Nanobody substitutions against a Mesotoga Nudix hydrolase

The target is a Nudix hydrolase domain-containing protein from Mesotoga, and the sequence shown may be just one domain of it.

Target: MKVEFYERCQIEDKKLMYAVVVSNYRGSWLFVRHKARTTWEIPGGRREYDEPIIETAHRELFEETGALKYVLTEVCDYSVTGDSPDYGRVYFAEIAELGQLPSFEIAARTLSTNLPDQMTYPDIQSQIFEKVLAIRERGHLF

Starting nanobody: QVQLVESGGGLVQAEGSLRLSCLVSGDPFYAFLMGWYRQAPGKQREFVARIFINGDTDYADSVRGRFTISKDNSKKTLYLQMGSLQPEDTAVYYCRLSGKKTYWGQGTQVTVSS

Predicted structure:
């Protein structure tokens, strides 16, 4: 599978199916584990209803991490190639306050200095994480 | 069960101001993305303003700079402060909460006379 990246907000909102929220809490990266899985993933999820993708990002960040105070920044867009490419928007969350983990789809959250060893979608999510780190190192957006 | 009660609508002259309130009863107020929508006669319901869980706000271009959305977690109340009102702002205004489920209020009428 090929992951392609696009400049921040280049893809039309209506085409975006996923929001991915690369999250930092007090210098550590935040990952989540779904109840049905043994692997870790970047917080995020699928757009629902007629919501704009920014609503998906805020909703999924709360539902999966319990974050209450944070700054959310749009980083880039991505696609995964195929017959019908899926588009997503990558956000960065600088989290100041984590609340209680909500009782939804997530079994656990973890803080890590780097990517966890066991990722659910290791090829796709490692590329997204590395892209966010590279953009952050430039220091212009977040 | 979540319930929404809007208030603060009414008749106001052009250039006037109104403050709408949406009292939320039920489970945790802080966990909702909240917003205001409006529907004028014969038109589709349209977005007006939203406030995210982290307090960030977003506005329709037609109201940006004139309307302010805010919330008070202790009072479980969402607000819309509407200033510089024009006849085109005449509509039924709806409170919307989005989270695990989406909830709508029954609406409050705002009428702006010329």
């Amino acid at each position: 599978m090929k992951v392609e990246f696009y400049e921040r907000c280049q893809i039309e909102d209506k085409k975006l199916m996923y929001a991915v929220v690369v999250s930092n809490y007090r210098g550590s990266w935040l990952f989540v584990r779904h109840k049905a899985r043994t692997t870790w993933e970047i917080p995020g999820g699928r757009r629902e209803y007629d919501e704009p993708i920014i609503e998906t990002a805020h909703r999924e960040l709360f539902e999966e991490t319990g974050a209450l105070k944070y700054v959310l920044t749009e980083v880039c867009d991505y696609s995964v190639t195929g017959d019908s490419p899926d588009y997503g928007r990558v956000y960065f969350a600088e989290i100041a306050e984590l609340g209680q983990l909500p009782s939804f789809e997530i079994a656990a959250r973890t803080l890590s200095t780097n990517l966890p060893d066991q990722m659910t979608y290791p090829d796709i999510q490692s590329q997204i994480f590395e892209k966010v780190l590279a953009i952050r190192e430039r220091g212009h957006l977040f | 069960q979540v319930q929404l009660v809007e208030s603060g609508g009414g008749l106001v002259q052009a250039e006037g101001s109104l403050r709408l309130s949406c009292l939320v009863s039920g489970d945790p107020f802080y966990a909702f993305l909240m917003g205001w929508y409006r529907q004028a006669p014969g038109k589709q319901r349209e977005f007006v303003a939203r406030i995210f869980i982290n307090g960030d706000t977003d506005y329709a271009d037609s109201v940006r700079g004139r309307f302010t959305i805010s919330k008070d977690n202790s009072k479980k109340t969402l607000y819309l402060q509407m200033g510089s009102l024009q006849p085109e702002d005449t509509a039924v205004y709806y409170c919307r909460l989005s989270g695990k489920k989406t909830y709508w209020g029954q609406g409050t009428q705002v009428t702006v006379s010329s």

The site centres on a helical stretch of the target bearing I54, E55, H58, R59, F62 and E63. Nearby are strand residues, including L68 and Y70, and loop residues, including E48, D50, E51, P52, F104 and E105. Numbering runs sequentially along each chain and follows no antibody scheme. All structures and binding changes here come from a computational model's assessment of predicted interfaces, and none is measured.

Each candidate is made from the best design so far and compared with it. Substitutions are always in the binder.

1. Problem: In the binder, L33 (CDR1) rests against target E55, N54 (CDR2) lies against target Y70 and hydrogen-bonds to its backbone, and K100 (CDR3) touches target F104. Does L33Y+N54F+K100N bind better or worse? Solution: Far worse, by prediction. The model finds no reliable way to seat the candidate. Phenylalanine cannot make the side-chain hydrogen bond, and two new rings may crowd the interface, but the three effects cannot be separated.

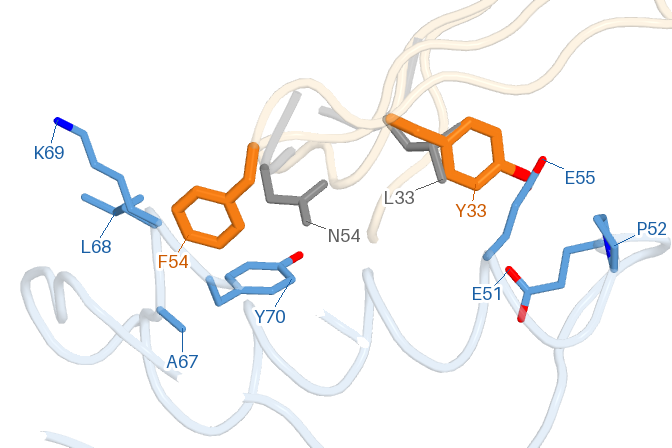
N54F and L33Y laid onto the earlier pose near target E55 and Y70, with old side chains gray, new ones orange and target residues blue. Here and below, any dashes link polar atoms that lie close in one sampled model; the text counts only contacts that most of the models share.

2. Problem: Binder Y30, in CDR1, only grazes target L68. What happens to binding with Y30T? Solution: It likely stays put. T30 has no lasting contact, while binder I53 picks up target Y70. The ring apparently contributes little in this pose, and the starting design stays.

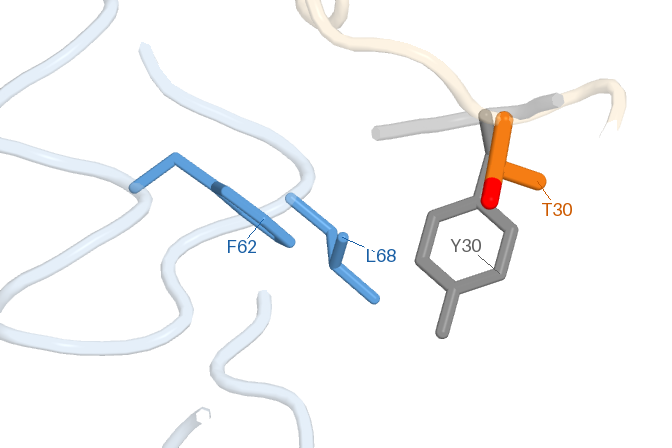
Y30T with target F62 and L68.

3. Problem: Binder R96, in CDR3, forms a salt bridge with target E55. In what direction, if any, would R96M move binding? Solution: Sharply downward, the model predicts, and no dependable pose remains. Methionine is long but uncharged, so the positive charge facing E55 is probably what matters.

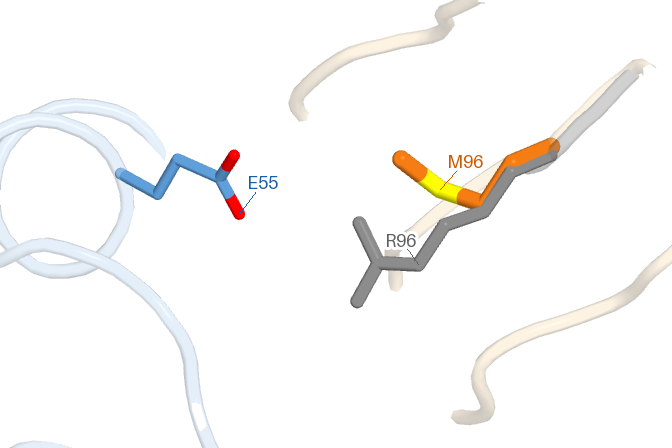
R96M laid onto the earlier pose beside target E55.

4. Problem: Binder Y30 brushes target L68, binder A31 sits against target F62, and binder N54 bonds to the target Y70 backbone. Would Y30I+A31I+N54M hurt binding? Solution: Yes, it is predicted to hurt badly, leaving the placement uncertain. Methionine gives up the hydrogen bond and isoleucine may be too bulky at 31, though neither is tested alone.

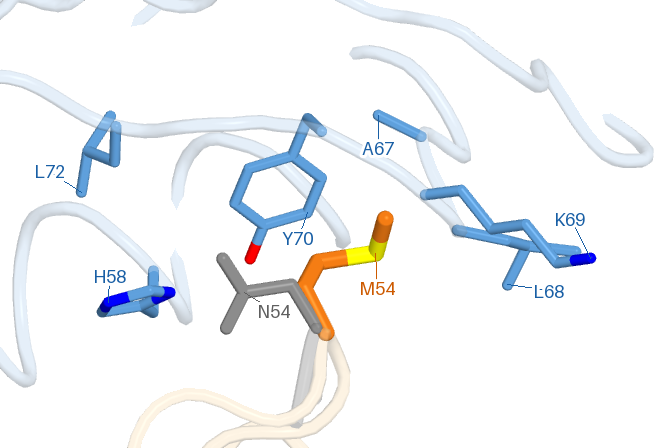
N54M laid onto the earlier pose near target H58, L68 and Y70.

5. Problem: Binder L33 lies against target E55. Does L33M damage the interface? Solution: No, it likely benefits binding greatly. M33 still touches E55, but the pose shifts: binder F32 now meets target E55, R59 and F62, while binder A31 leaves F62. Methionine's flexibility may let CDR1 settle differently on the helix. This candidate becomes the best design so far.

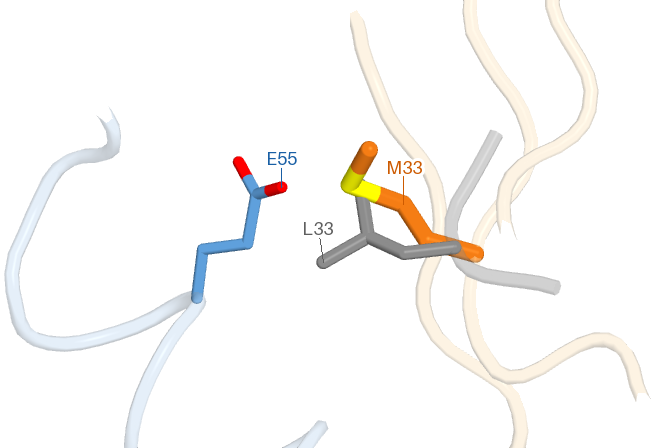
L33M beside target E55.

6. Problem: Binder Y30 now contacts target F62, P102 and F104, binder M33 touches target E55, and binder K100 touches F104. What is the expected outcome of Y30T+M33L+K100R? Solution: Probably much diminished binding. The pose moves, T30 loses its hold, L33 only skims the helix and binder F32 leaves E55. R100 gains a salt bridge with target E105, and binder I53 reaches target L68. The CDR1 losses plausibly outweigh these gains, especially as M33L reverses the previous substitution.

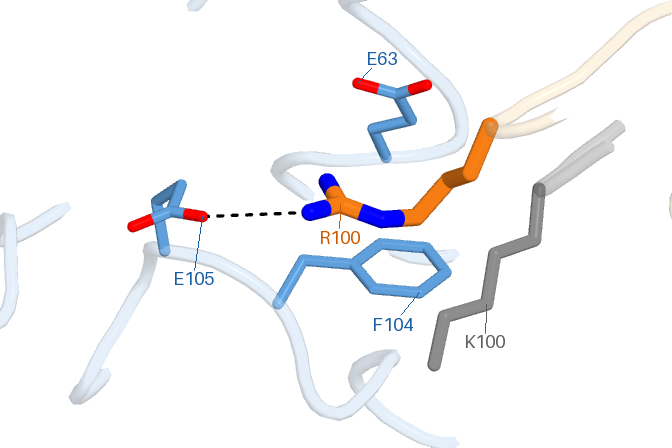
K100R with target E63, F104 and E105.

7. Problem: Binder F32 covers target E55, R59 and F62, binder F52 (CDR2) touches target E55 and H58, and binder K100 meets target F104. Does F32L+F52Y+K100R bind better or worse? Solution: Predicted binding drops steeply. L32 keeps R59 and F62 but loses E55, and binder D56 leaves H58. Yet Y52 adds target I54, and R100 forms salt bridges with target E63 and E105. Losing the ring at 32 may be costly, but these contacts do not fully explain the drop.

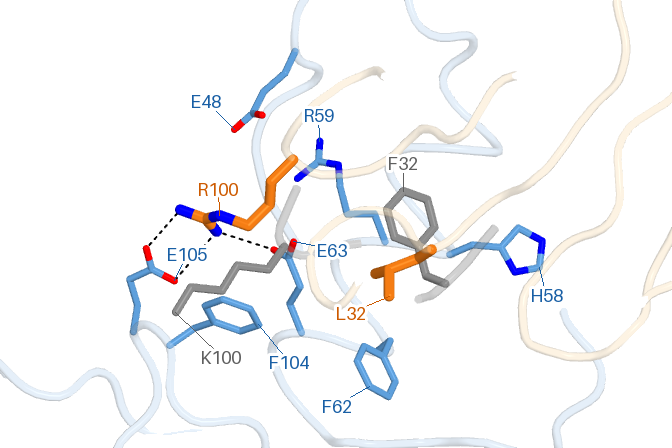
F32L and K100R with target R59, F62, E63, F104 and E105.

8. Problem: Binder F32 spans target E55, R59 and F62. What happens to binding with F32D? Solution: It likely goes far down, and the model cannot place the candidate with confidence. Aspartate might seem a partner for R59, but it removes a broad nonpolar surface and probably puts negative charge near E55.

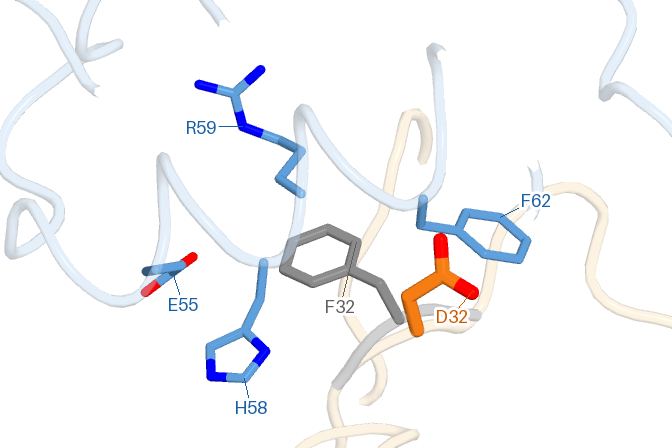
F32D laid onto the earlier pose near target E55, R59 and F62.

9. Problem: Binder R50, in CDR2, leans on target P52 and forms a salt bridge with target E55. Which way, if any, would R50V move binding? Solution: Strongly downward, by prediction. V50 makes no stable contact, presumably because valine has neither the reach nor the charge to engage E55.

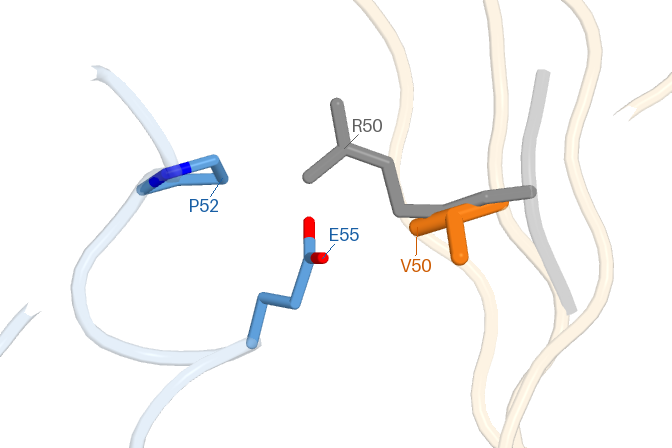
R50V with target P52 and E55.

10. Problem: Binder Y30 meets target F62, P102 and F104, binder F32 meets target E55, R59 and F62, and binder I53 meets target F62 and Y70. Would Y30F+F32L+I53L hurt binding? Solution: Yes, it is predicted to hurt a great deal. F30 and L32 both disengage, L53 retains only F62, and binder D56 leaves target H58. Each substitution looks conservative, but together they seem to spoil the fit around F62.

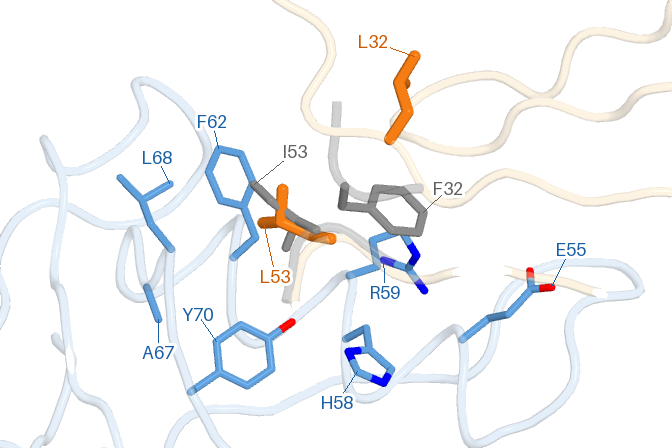
I53L and F32L with target R59, F62 and Y70.

11. Problem: Binder F52 rests on target E55 and H58. Does F52Y damage the interface? Solution: No, binding likely holds. Y52 touches the same residues, suggesting that the ring does the work and the hydroxyl is merely tolerated. The substitution is not carried forward.

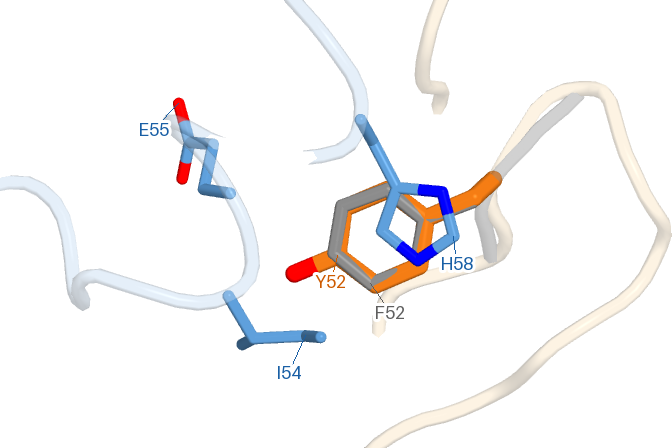
F52Y with target I54, E55 and H58.

12. Problem: Binder Y30 lies against target F62, P102 and F104. What is the expected outcome of Y30S? Solution: Probably diminished binding. S30 keeps no steady contact. Compare candidate 2, where a small residue cost nothing: the ring had little to touch then, and it seems to matter now that the pose gives it partners.

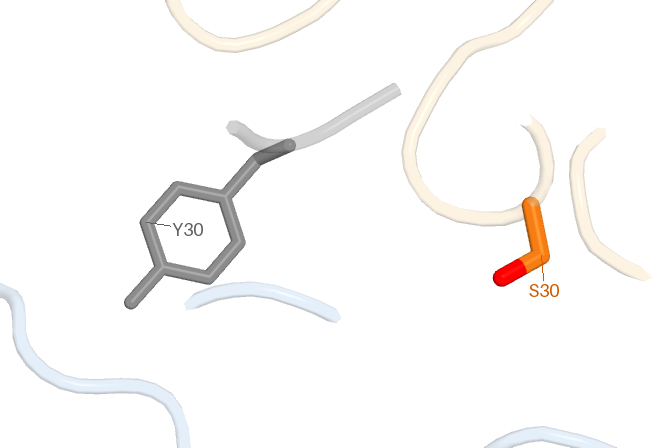
Y30S, with the old binder laid onto the new pose and no target residue near enough to draw.

13. Problem: Binder F32 sits on target E55, R59 and F62. Does F32W bind better or worse? Solution: Worse, the model predicts. W32 fails to settle on the target. Binder A31 regains F62, but binder I53 loses target Y70 and binder D56 loses target H58. The larger ring may not fit where phenylalanine does, so being aromatic appears insufficient.

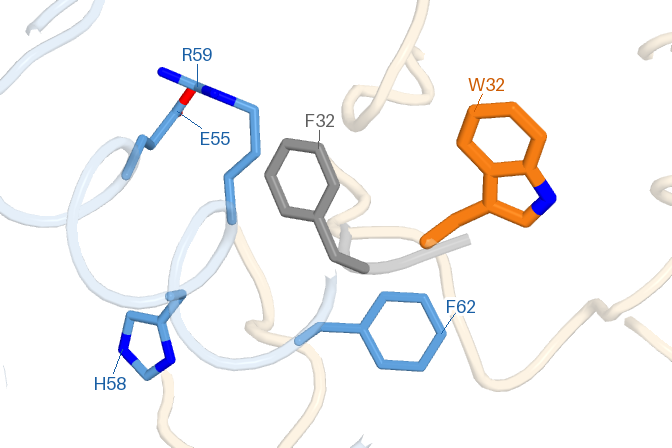
F32W with target E55, R59 and F62.

14. Problem: Binder F52 touches target E55 and H58, binder N54 bonds to the target Y70 backbone, and binder R96 now only grazes E55. What happens with F52Y+N54R+R96F? Solution: Binding likely falls a long way, and no trustworthy pose emerges. Because F52Y alone is neutral, suspicion falls on the other two: a long arginine may disrupt the backbone contact, and phenylalanine removes a charge near E55.

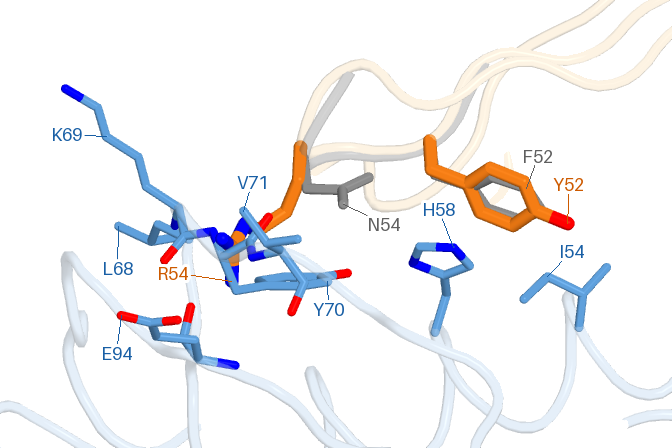
N54R and F52Y laid onto the earlier pose near target I54, H58 and Y70.

15. Problem: Binder D56, in CDR2, contacts target H58. In what direction, if any, would D56H move binding? Solution: Far downward, according to the model. H56 barely reaches H58, and binder F32 loses target E55. A small acidic group may suit the target histidine better than another imidazole, though the contact changes are modest for so large an effect.

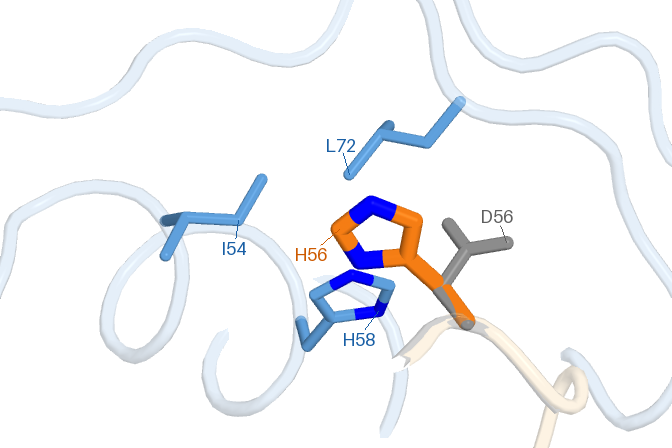
D56H with target I54, H58 and L72.

16. Problem: Binder M33 touches target E55, binder G55 (CDR2) has no regular partner, and binder K100 touches target F104. Would M33I+G55D+K100R hurt binding? Solution: No, it is predicted to help. I33 reaches target E55, H58 and R59, while R100 keeps F104 and forms salt bridges with target E63 and E105. Binder D55 makes no steady contact. The pose shifts, so binder F32 gives up its helix contacts, while binder Y30 gains target L68, binder A31 gains target F62 and binder R50 presses against E55. Broader packing and added charge pairs may both contribute, but K100R also appears in candidates 6 and 7, and no substitution can take sole credit. All three are carried forward.

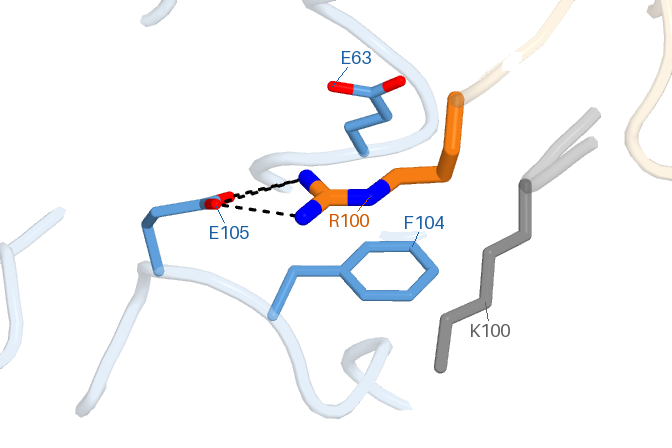
K100R with target E63, F104 and E105.

17. Problem: Binder I33 contacts target E55, H58 and R59, binder R50 forms a salt bridge with E55, and binder S98 (CDR3) brushes target E51 and E55. Does I33L+R50Y+S98G damage the interface? Solution: Yes, binding likely suffers severely, with no convincing placement. The candidate removes a charge at 50 and restores leucine at 33. Both echo earlier losses, though their shares here are unknown.

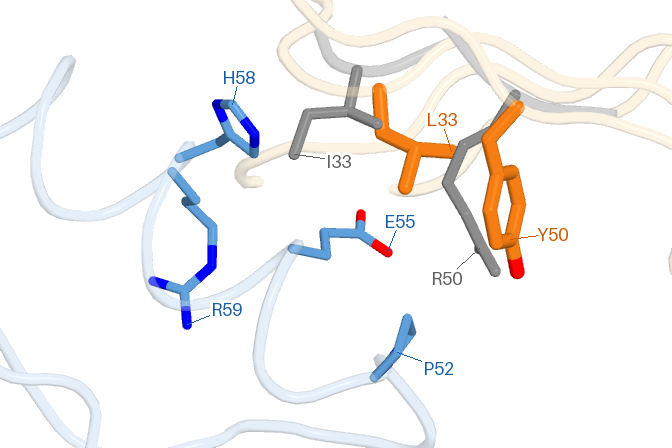
I33L and R50Y laid onto the earlier pose near target P52, E55, H58 and R59.

18. Problem: Binder S98 only skims target E51 and E55. What is the expected outcome of S98K? Solution: Probably improved binding. K98 forms a salt bridge with target E48 and lies against target R59, while binder R96 gains a hydrogen bond to the target D50 backbone. These additions apparently outweigh the repulsion between K98 and R59. The substitution is kept.

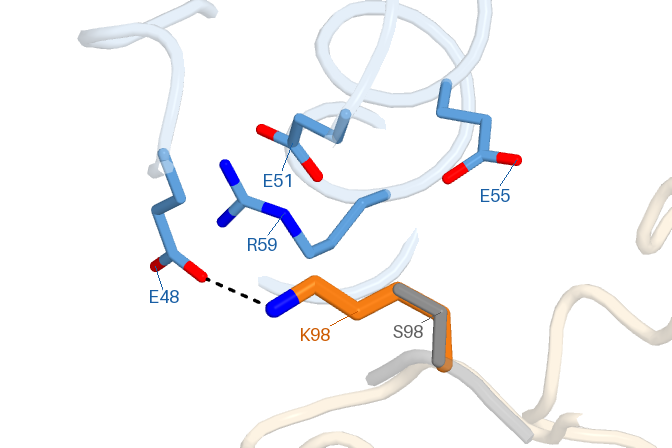
S98K with target E48, E51, E55 and R59.

Candidate 18 is the best design overall. It carries L33I+G55D+S98K+K100R relative to the start and is predicted to bind far better, with a confidently modelled interface.

Final nanobody: QVQLVESGGGLVQAEGSLRLSCLVSGDPFYAFIMGWYRQAPGKQREFVARIFINDDTDYADSVRGRFTISKDNSKKTLYLQMGSLQPEDTAVYYCRLKGRKTYWGQGTQVTVSS

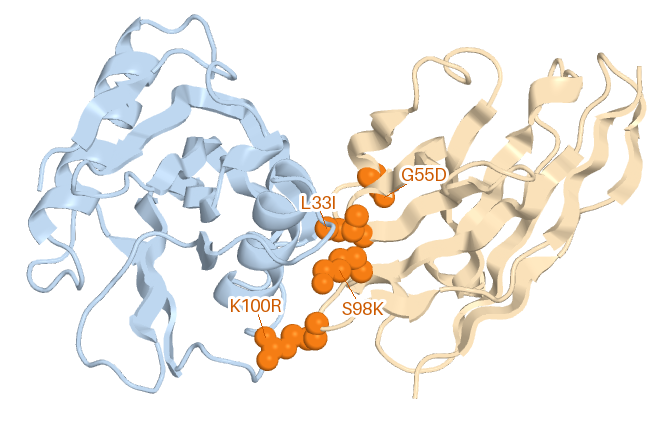
The whole final complex, with the target pale blue, the binder pale orange and side chains that differ from the start as orange spheres.

What does this target want from a binder? The predictions favor positive side chains long enough to reach its glutamates. Binder R50 and R96 pair with target E55, and binder K98 pairs with target E48. Binder R100 pairs with target E63 and E105, though its benefit is never isolated.

They also favor a close nonpolar fit along the helix: methionine or, in the final combination, isoleucine at binder 33 rather than leucine, a phenylalanine or tyrosine ring at 52, and binder Y30, A31 and I53 around target F62. Binder N54 holds the target Y70 backbone, and every candidate replacing it fares badly, although always alongside other substitutions.

The predictions argue against uncharged replacements at binder 50 or 96. In the pose that M33 produces, they also disfavor aspartate or tryptophan at 32, serine at 30 and histidine at 56. The roles of 30 and 32 change as the binder shifts, so their contacts need another look whenever the pose moves.